User: The target is RNA exonuclease 4-like, from Ciona intestinalis.

Target sequence: MVYALDCEMVECLYSINSLARCSVVDYWGSVVLDLYVKQTSEVTDYRTKYSGIQPKHVMSDESISFKQAQSQVLNLLKNKIVIGHSLFFDTRALKINLPTEQTVDISKLSLVMEKMNNLGYRTEHTFSLKKLARHLLNRKIQTHTHCSVEDATATMDIFKSVSDSWFTENQPLFKDYLSGAYFDDRYWPPHVDNNP

Starting nanobody, numbered sequentially: QVQLVESGGGLVQAGGSLRLSCAASRRGAIIYAMAWFRQAPGKEREFVAKIWLLVDFTTYGDSVKGRFTISRDKGKNTVYLQMDSLKPEDTAVYYCAAGARTRGGGYYDYYDYWGQGTQVTVSS

Co-folded model of the target and the binder:
């Protein structure tokens, strides 16, 4: 199974990038988890314009502790291919380590860079997720604030635009996770349609 | 479209148990989470329990943790709320809610579909 991960952070008194939301979507764009995280110290900046996080999200009875969020995400991602954009910031906020061979960071992926270059776009560093979505998916994202579900969905869709080539180049390492047979949604109840 | 139908409400004495059901009748929509909320007269709607359907992860409101259990029937589009050790404070209309595809991942878990509610009354 392949998952896309994205997080939103707030600034707390003793942590400039405290995890406030973590979202995981599958290869078909289904939301697997979308967790708001309670903060243990005073939030000094919600960064709402960029994070989309408001006090109500982290103070809600629906929000969970950092340890619960970390545990659920680690358990979910175990032995899975994890797709992200600038994934280091998400894993740092979650305080987890993912093996390099388990991860695909589309901000650094040469296949994605080549697609952008072929369209006439160039950069010396990385393309933002917003630019990648705009040019590779013809999709406008982050139009008001960032949303980790929207961002994880776009991240997955960008990966899917190169996934056949990526599978071919990485088949020996990821064979069981990237074959078409293993993207089957048979783990979903038969009466629930996974097709968006 | 998803339609949600709650059942199992009623009158029960304090200390008793009740099981609510929420049947989702729909095809074509991907339901990723289902939840129970409740609202007593003159009070704000309160989160009760939620289940993430792909992973069976469950969460509970503080006031019901340890007494209520959310579960689902994998063979049917049905979610259950088992309510044990009921108290008069649990008296409310209970609503089932479902998140299908998110609409840009709102600032709360925006539930796209809601049932009509079922009354639970706990007498002392």
């Amino acid at each position: 199974m392949v998952y896309a991960l994205d997080c939103e952070m707030v600034e707390c008194l003793y942590s400039i990038n405290s995890l406030a939301r973590c979202s995981v979507v599958d290869y078909w764009g289904s939301v697997v988890l979308d967790l708001y995280v309670k903060q243990t110290s005073e939030v000094t900046d919600y960064r709402t314009k960029y994070s989309g996080i408001q006090p109500k999200h982290v103070m809600s009875d629906e929000s969970i502790s950092f340890k619960q969020a970390q545990s659920q995400v680690l358990n979910l991602l175990k032995n899975k291919i994890v797709i992200g954009h600038s994934l280091f910031f998400d894993t740092r906020a979650l305080k987890i380590n993912l093996p390099t061979e388990q991860t695909v960071d589309i901000s650094k992926l040469s296949l994605v860079m080549e697609k952008m270059n072929n369209l006439g776009y160039r950069t010396e560093h990385t393309f933002s997720l917003k630019k990648l979505a705009r040019h590779l998916l013809n999709r406008k994202i982050q139009t008001h604030t960032h949303c980790s579900v929207e961002d994880a969905t776009a991240t997955m869709d960008i990966f899917k635009s190169v996934s056949d080539s990526w599978f071919t180049e990485n088949q020996p390492l990821f064979k069981d996770y990237l074959s078409g047979a293993y993207f089957d949604d048979r783990y979903w109840p038969p009466h629930v349609d996974n097709n968006p | 479209q998803v339609q949600l139908v709650e059942s199992g409400g009623g009158l029960v004495q304090a200390g008793g148990s009740l099981r609510l059901s929420c049947a989702a009748s729909r095809r074509g929509a991907i339901i990723y989470a289902m939840a129970w909320f409740r609202q007593a007269p003159g009070k704000e709607r309160e989160f009760v329990a939620k289940i993430w359907l792909l992973v069976d992860f469950t969460t509970y409101g503080d006031s019901v943790k340890g007494r209520f259990t959310i579960s689902r029937d994998k063979g049917k589009n049905t979610v259950y709320l088992q309510m044990d050790s009921l108290k008069p404070e649990d008296t409310a209309v209970y609503y089932c809610a479902a998140g299908a595809r998110t609409r840009g991942g709102g600032y709360y878990d925006y539930y796209d579909y809601w049932g009509q509610g079922t009354q639970v009354t706990v007498s002392s």

Advisor: Every structure and effect on binding described here comes from prediction, not from laboratory measurement.

User: The first trial combines G28D, L54Q, G106N and Y110L. Binder L54, in CDR2, packs against target V32, G28 grazes target D193, and the other two have no steady contact. Is this likely to strengthen binding?

Advisor: Yes, likely, and it becomes the best design so far. Q54 still meets target V32, and L110 reaches target Y36. The pose shifts, bringing binder Y107 and Y108 to target C147 and T145. No single swap can take the credit.

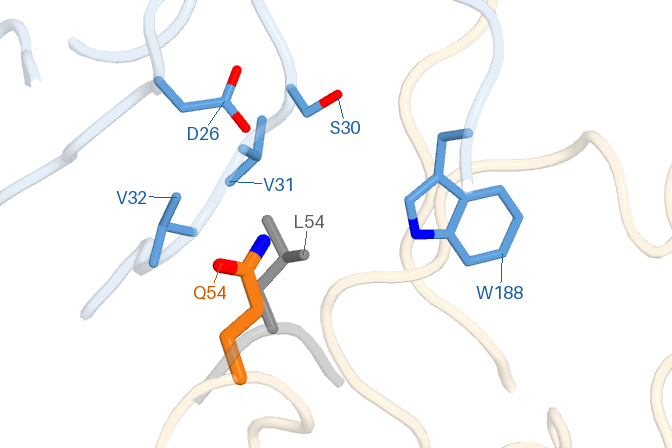
L54Q near target D26, V31 and V32, with the old side chain gray, the new one orange and target residues blue. Each close-up shows one of several predicted models, with close polar atoms joined by dashes; the text goes by what most predictions agree on, which may be fewer bonds.

User: Binder W52, in CDR2, rests on target L33 and L35. Rate W52Y: helps, hurts, or neutral?

Advisor: Hurts, by prediction. Tyrosine keeps both contacts and hydrogen-bonds to the backbone of target D34, but binder F37 and F57 lose target E62 and Q68, respectively. Tryptophan's larger ring may suit this hydrophobic patch better.

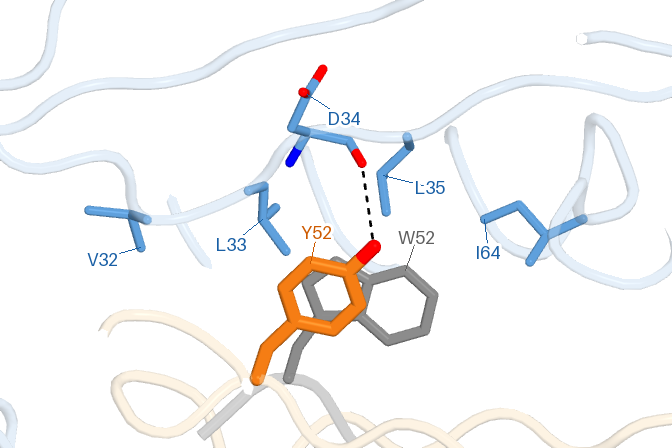
W52Y beside target L33, D34 and L35.

User: Binder R101, in CDR3, only brushes target S30 and P196. Indicate whether R101W raises, lowers, or preserves predicted binding.

Advisor: Lowers it. Tryptophan packs against target V31 and V149, but the pose moves and binder Y108 loses its hydrogen bond to target T145. The rigid ring may fit only by displacing its neighbours.

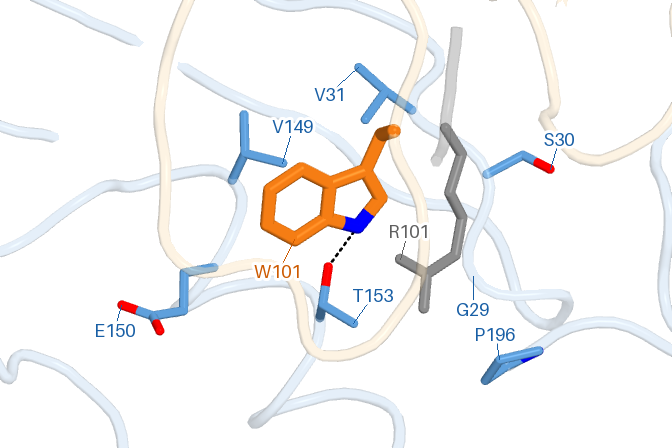
R101W near target S30, V31 and V149.

User: Binder F57, in CDR2, lies against target I64, Q68 and Q72. Does F57V favour binding or disfavour it?

Advisor: The prediction disfavours it. In a shifted pose, valine touches target L33 and Q72 but loses I64 and Q68. It is probably too small to span the patch.

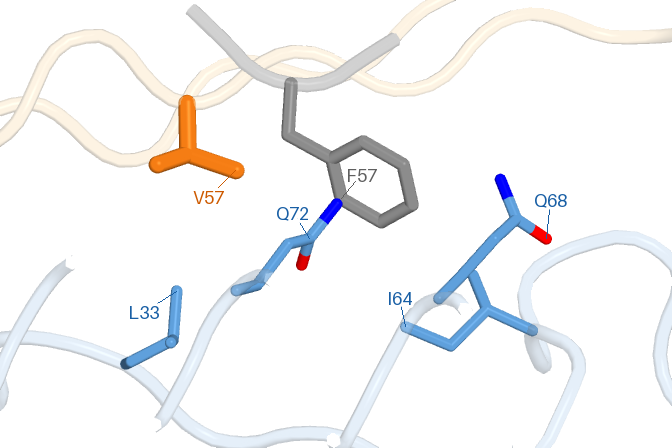
F57V with target L33, I64, Q68 and Q72.

User: Is F57M, replacing that same ring, likely to strengthen binding?

Advisor: No, it probably weakens it greatly. Methionine also holds only target L33 and Q72 as the pose shifts. Since a longer hydrophobic chain fails too, the flat aromatic shape seems to matter.

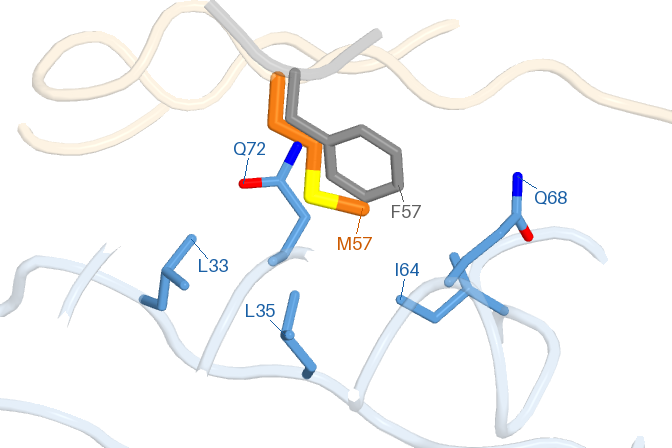
F57M with target L33, I64, Q68 and Q72.

User: Next come R27F, I30H, Y32L and Q54I. Binder R27 has no steady contact, I30 grazes target S30 and P189, Y32 packs against target V31 and D34, and Q54 against target V32. Do they help, hurt, or change nothing?

Advisor: They are predicted to hurt badly. No reliable pose emerges, so the contacts cannot show which swap is responsible.

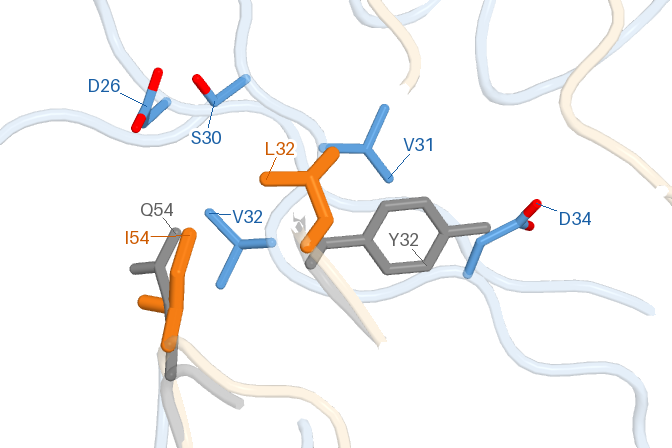
Q54I and Y32L near target D26, V31, V32 and D34.

User: Take R27N, R101K, G105N and Y107H. Binder R27 and G105 have no stable partners, and R101 brushes target S30 and P196. Y107 packs against target C147, V149 and E150, with a backbone hydrogen bond to R21. Does the set raise, lower, or preserve binding?

Advisor: It roughly preserves predicted binding, and is not kept. K101 hydrogen-bonds to the backbone of target G29 and both asparagines make glancing contacts, while H107 disengages. Gains and losses may cancel in the shifted pose.

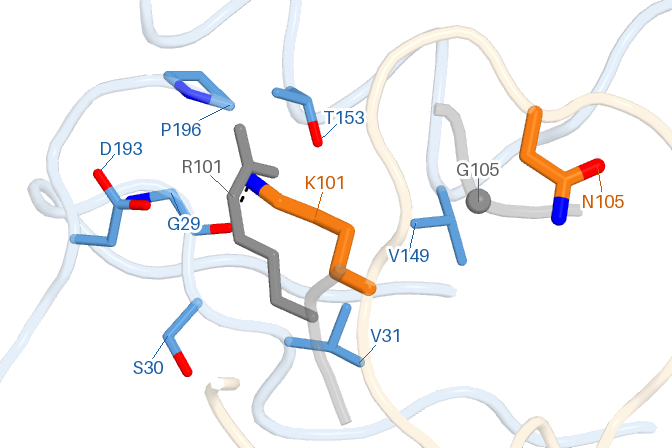
R101K and G105N near target G29, S30 and V31.

User: Binder Y111, in CDR3, packs against target E62 and hydrogen-bonds to it. Does Y111I favour binding or disfavour it?

Advisor: The prediction strongly disfavours it, with no dependable pose. Isoleucine has neither the ring nor the hydroxyl, both of which probably help hold the glutamate.

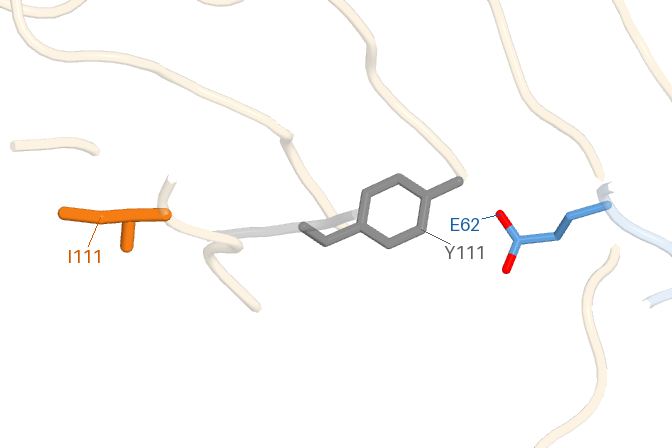
Y111I laid onto the earlier design's pose, beside target E62.

User: Binder T102, in CDR3, just reaches target P196. Is T102S likely to strengthen binding?

Advisor: No, it probably weakens it. Serine makes no steady contact, the pose moves, and binder Y108 loses its bond to target T145. Threonine's branched side chain may help shape the loop.

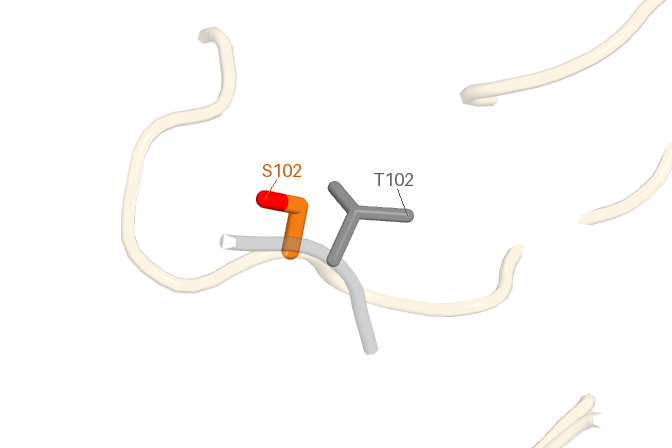
T102S, with no target residue close enough to draw.

User: Binder K50, in CDR2, lightly touches target E62. Rate K50Q: helps, hurts, or neutral?

Advisor: Hurts severely, by prediction, leaving no trustworthy pose. Glutamine removes a positive charge beside the acidic target E62, an attraction that may matter more than the light contact suggests.

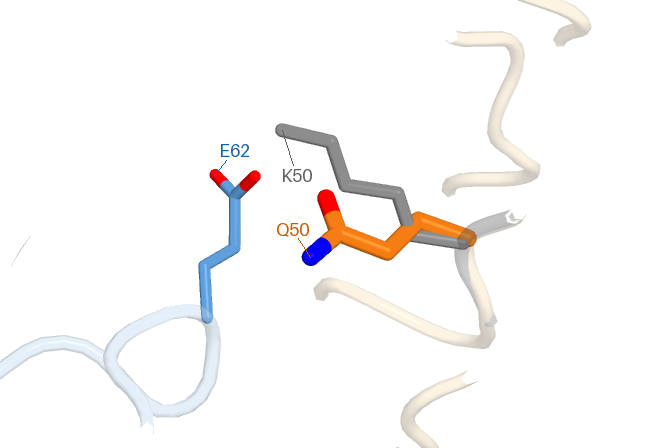
K50Q laid onto the earlier design's pose, beside target E62.

User: Binder D112, in CDR3, has no steady target contact. Indicate whether D112T raises, lowers, or preserves predicted binding.

Advisor: Raises it, giving a new best design so far. Threonine makes no steady contact either, but the pose shifts. Binder Q54 hydrogen-bonds to target D26, and W52 and V55 regain target D34 and L33, while some other contacts go. Shedding a negative charge may help against this acidic surface, or the loop may settle differently.

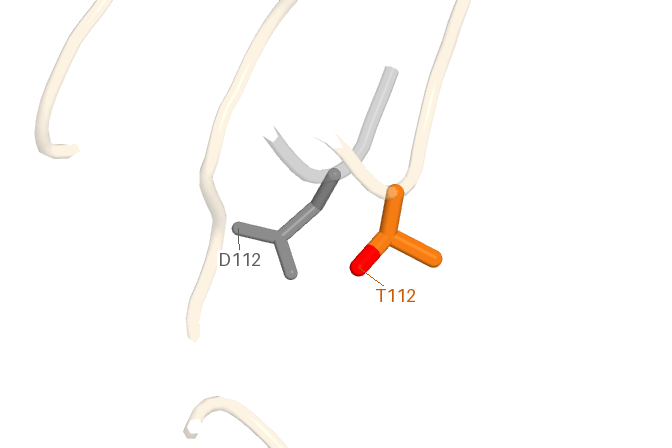
D112T, with no target residue close enough to draw.

User: Now R26K, Y32T, T59I and T102I. Binder R26 forms a salt bridge with target D193, Y32 packs against target V31, and T59 and T102 graze target I64 and W188, respectively. Does the set favour binding or disfavour it?

Advisor: The prediction heavily disfavours it. T32 keeps target V31 and I59 packs against target E62 and I64, but K26 and I102 make no steady contact. The pose shifts, and binder R103 and Y108 lose packing. The broken salt bridge may contribute, though no swap is isolated.

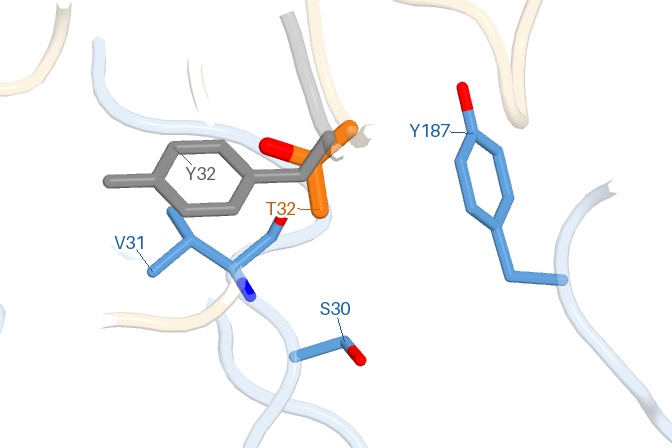
Y32T near target S30, V31 and Y187.

User: Back to binder Y111, which packs against and hydrogen-bonds to target E62. Is Y111R likely to strengthen binding?

Advisor: No, it probably weakens it sharply, and no credible pose appears. Arginine could pair with glutamate, but opposite charge apparently cannot replace the tyrosine's fit.

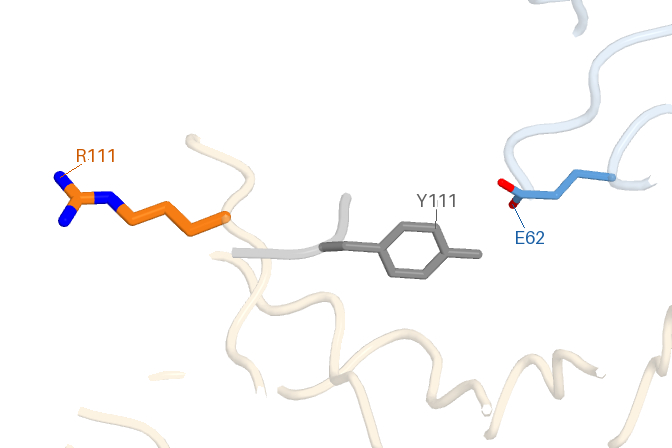
Y111R laid onto the earlier design's pose, beside target E62.

User: Rate Y111E, at that same contact with target E62: helps, hurts, or neutral?

Advisor: Hurts greatly, by prediction, again without a reliable pose. Repulsion is plausible, but hydrophobic and positive replacements also fail, so losing tyrosine is the likelier common cause.

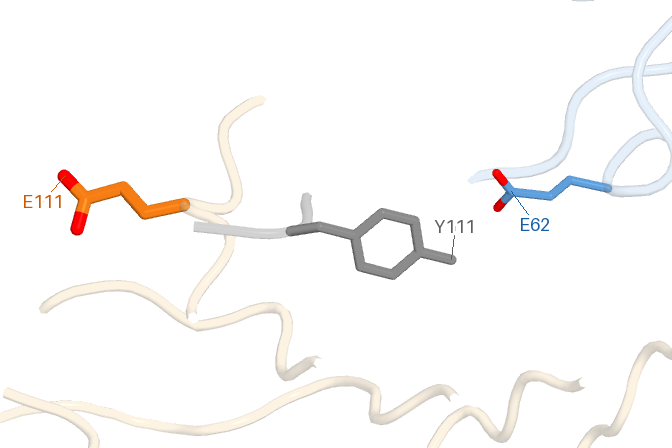
Y111E laid onto the earlier design's pose, beside target E62.

User: Binder G105, in CDR3, has no lasting target contact. Indicate whether G105S raises, lowers, or preserves predicted binding.

Advisor: Raises it, and this becomes the best design so far. Serine has no steady partner itself, but binder R101 gains a hydrogen bond to target T153. Binder Y108 gives up target E150, packs against V31 and hydrogen-bonds to D34. Replacing flexible glycine may steady the loop.

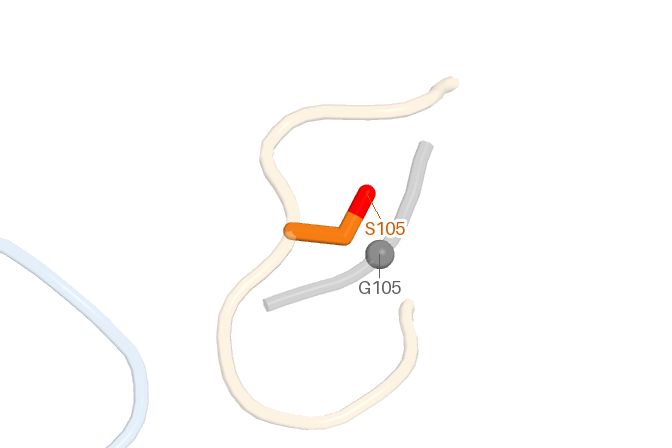
G105S, with no target residue close enough to draw.

User: Consider D28T, A29V, Y32V and Y108F. Binder D28 and A29 skim target W188, and Y32 rests on target V31. Y108 packs against target V31, D34 and V149 and hydrogen-bonds to D34. Do these swaps favour binding or disfavour it?

Advisor: The prediction strongly disfavours them. In a changed pose, V32 keeps target V31 and T28 grazes target H191 to D193, but V29 and F108 have no steady contact. The missing hydroxyl at binder position 108 is one possible cause.

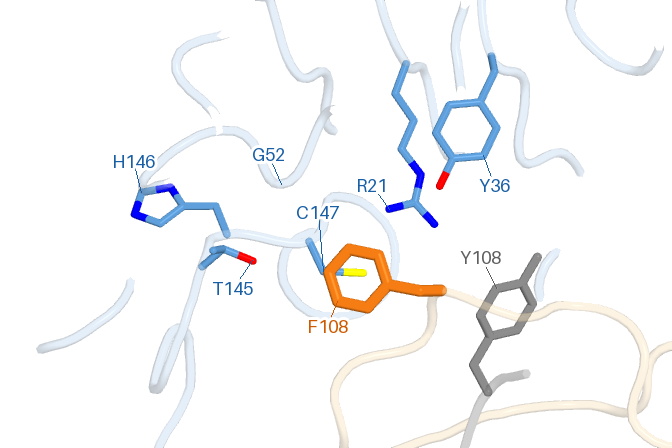
Y108F, with the old binder laid onto the new pose, near target R21, Y36 and C147.

User: Is Y108F alone, replacing the tyrosine that meets target V31, D34 and V149, likely to strengthen binding?

Advisor: No, it probably weakens it, though less than the combined swaps do. Phenylalanine retains only target V149. The hydroxyl's bond to target D34 seems to hold the ring in place.

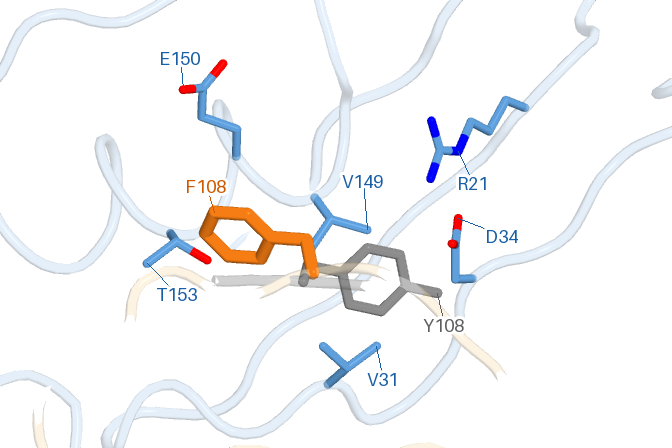
Y108F with target V31, D34 and V149.

User: Take R26N, K50S, F57L and Y108R. Binder R26 packs against target N194 and N195, and K50 forms a salt bridge with target E62. F57 covers target L33, L35, I64 and Q72, and Y108 meets target V31, D34 and V149. Do they help, hurt, or change nothing?

Advisor: They are predicted to hurt badly. The pose shifts, N26 and S50 disengage, L57 keeps only target L33 and Q72, and R108 makes backbone hydrogen bonds with target Y36 and H57 instead. Three of these positions are sensitive to single swaps, so the damage is probably shared.

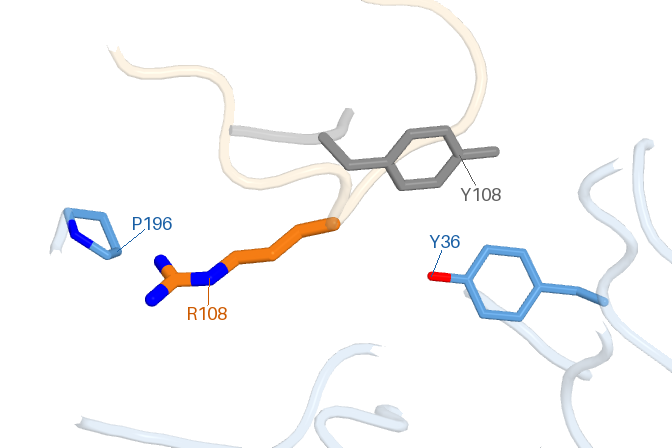
Y108R, with the old binder laid onto the new pose, near target Y36 and P196.

User: Which design is best overall, and what does this target want?

Advisor: The best carries G28D, L54Q, G105S, G106N, Y110L and D112T. It is predicted to bind far better than the start, with a confidently modelled interface.

Final sequence: QVQLVESGGGLVQAGGSLRLSCAASRRDAIIYAMAWFRQAPGKEREFVAKIWLQVDFTTYGDSVKGRFTISRDKGKNTVYLQMDSLKPEDTAVYYCAAGARTRGSNYYDLYTYWGQGTQVTVSS

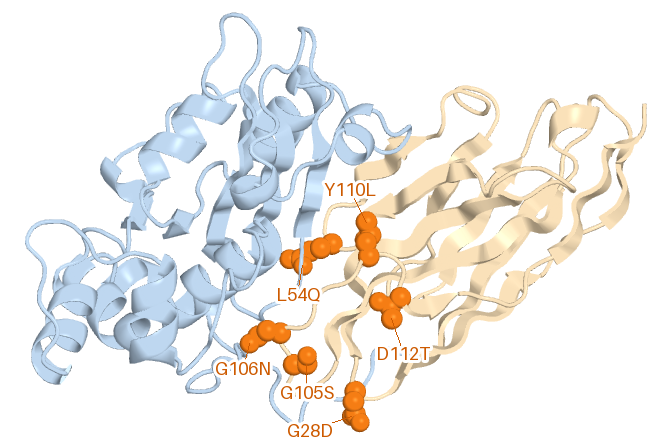
The final complex, with the target pale blue, the binder pale orange and side chains that differ from the start as orange spheres.

The predictions favour large aromatics over target L33, L35 and I64, supplied by binder W52 and F57. At target E62 they favour binder K50 for a salt bridge and Y111 for packing and a hydrogen bond. Target D34 suits the hydroxyl of binder Y108, and target G29 and T153 suit a long hydrogen-bond donor such as binder R101. Binder Y32 on target V31 and Q54 on target D26 and V32 extend the interface, though neither is tested alone.

The single swaps with predicted gains, G105S and D112T, place small polar residues at CDR3 positions without steady target contact, although T102S shows that such positions can be sensitive. The predictions argue against shrinking the aromatics at binder positions 52 and 57, neutralising K50, replacing Y108 or Y111, or putting a bulky ring at 101.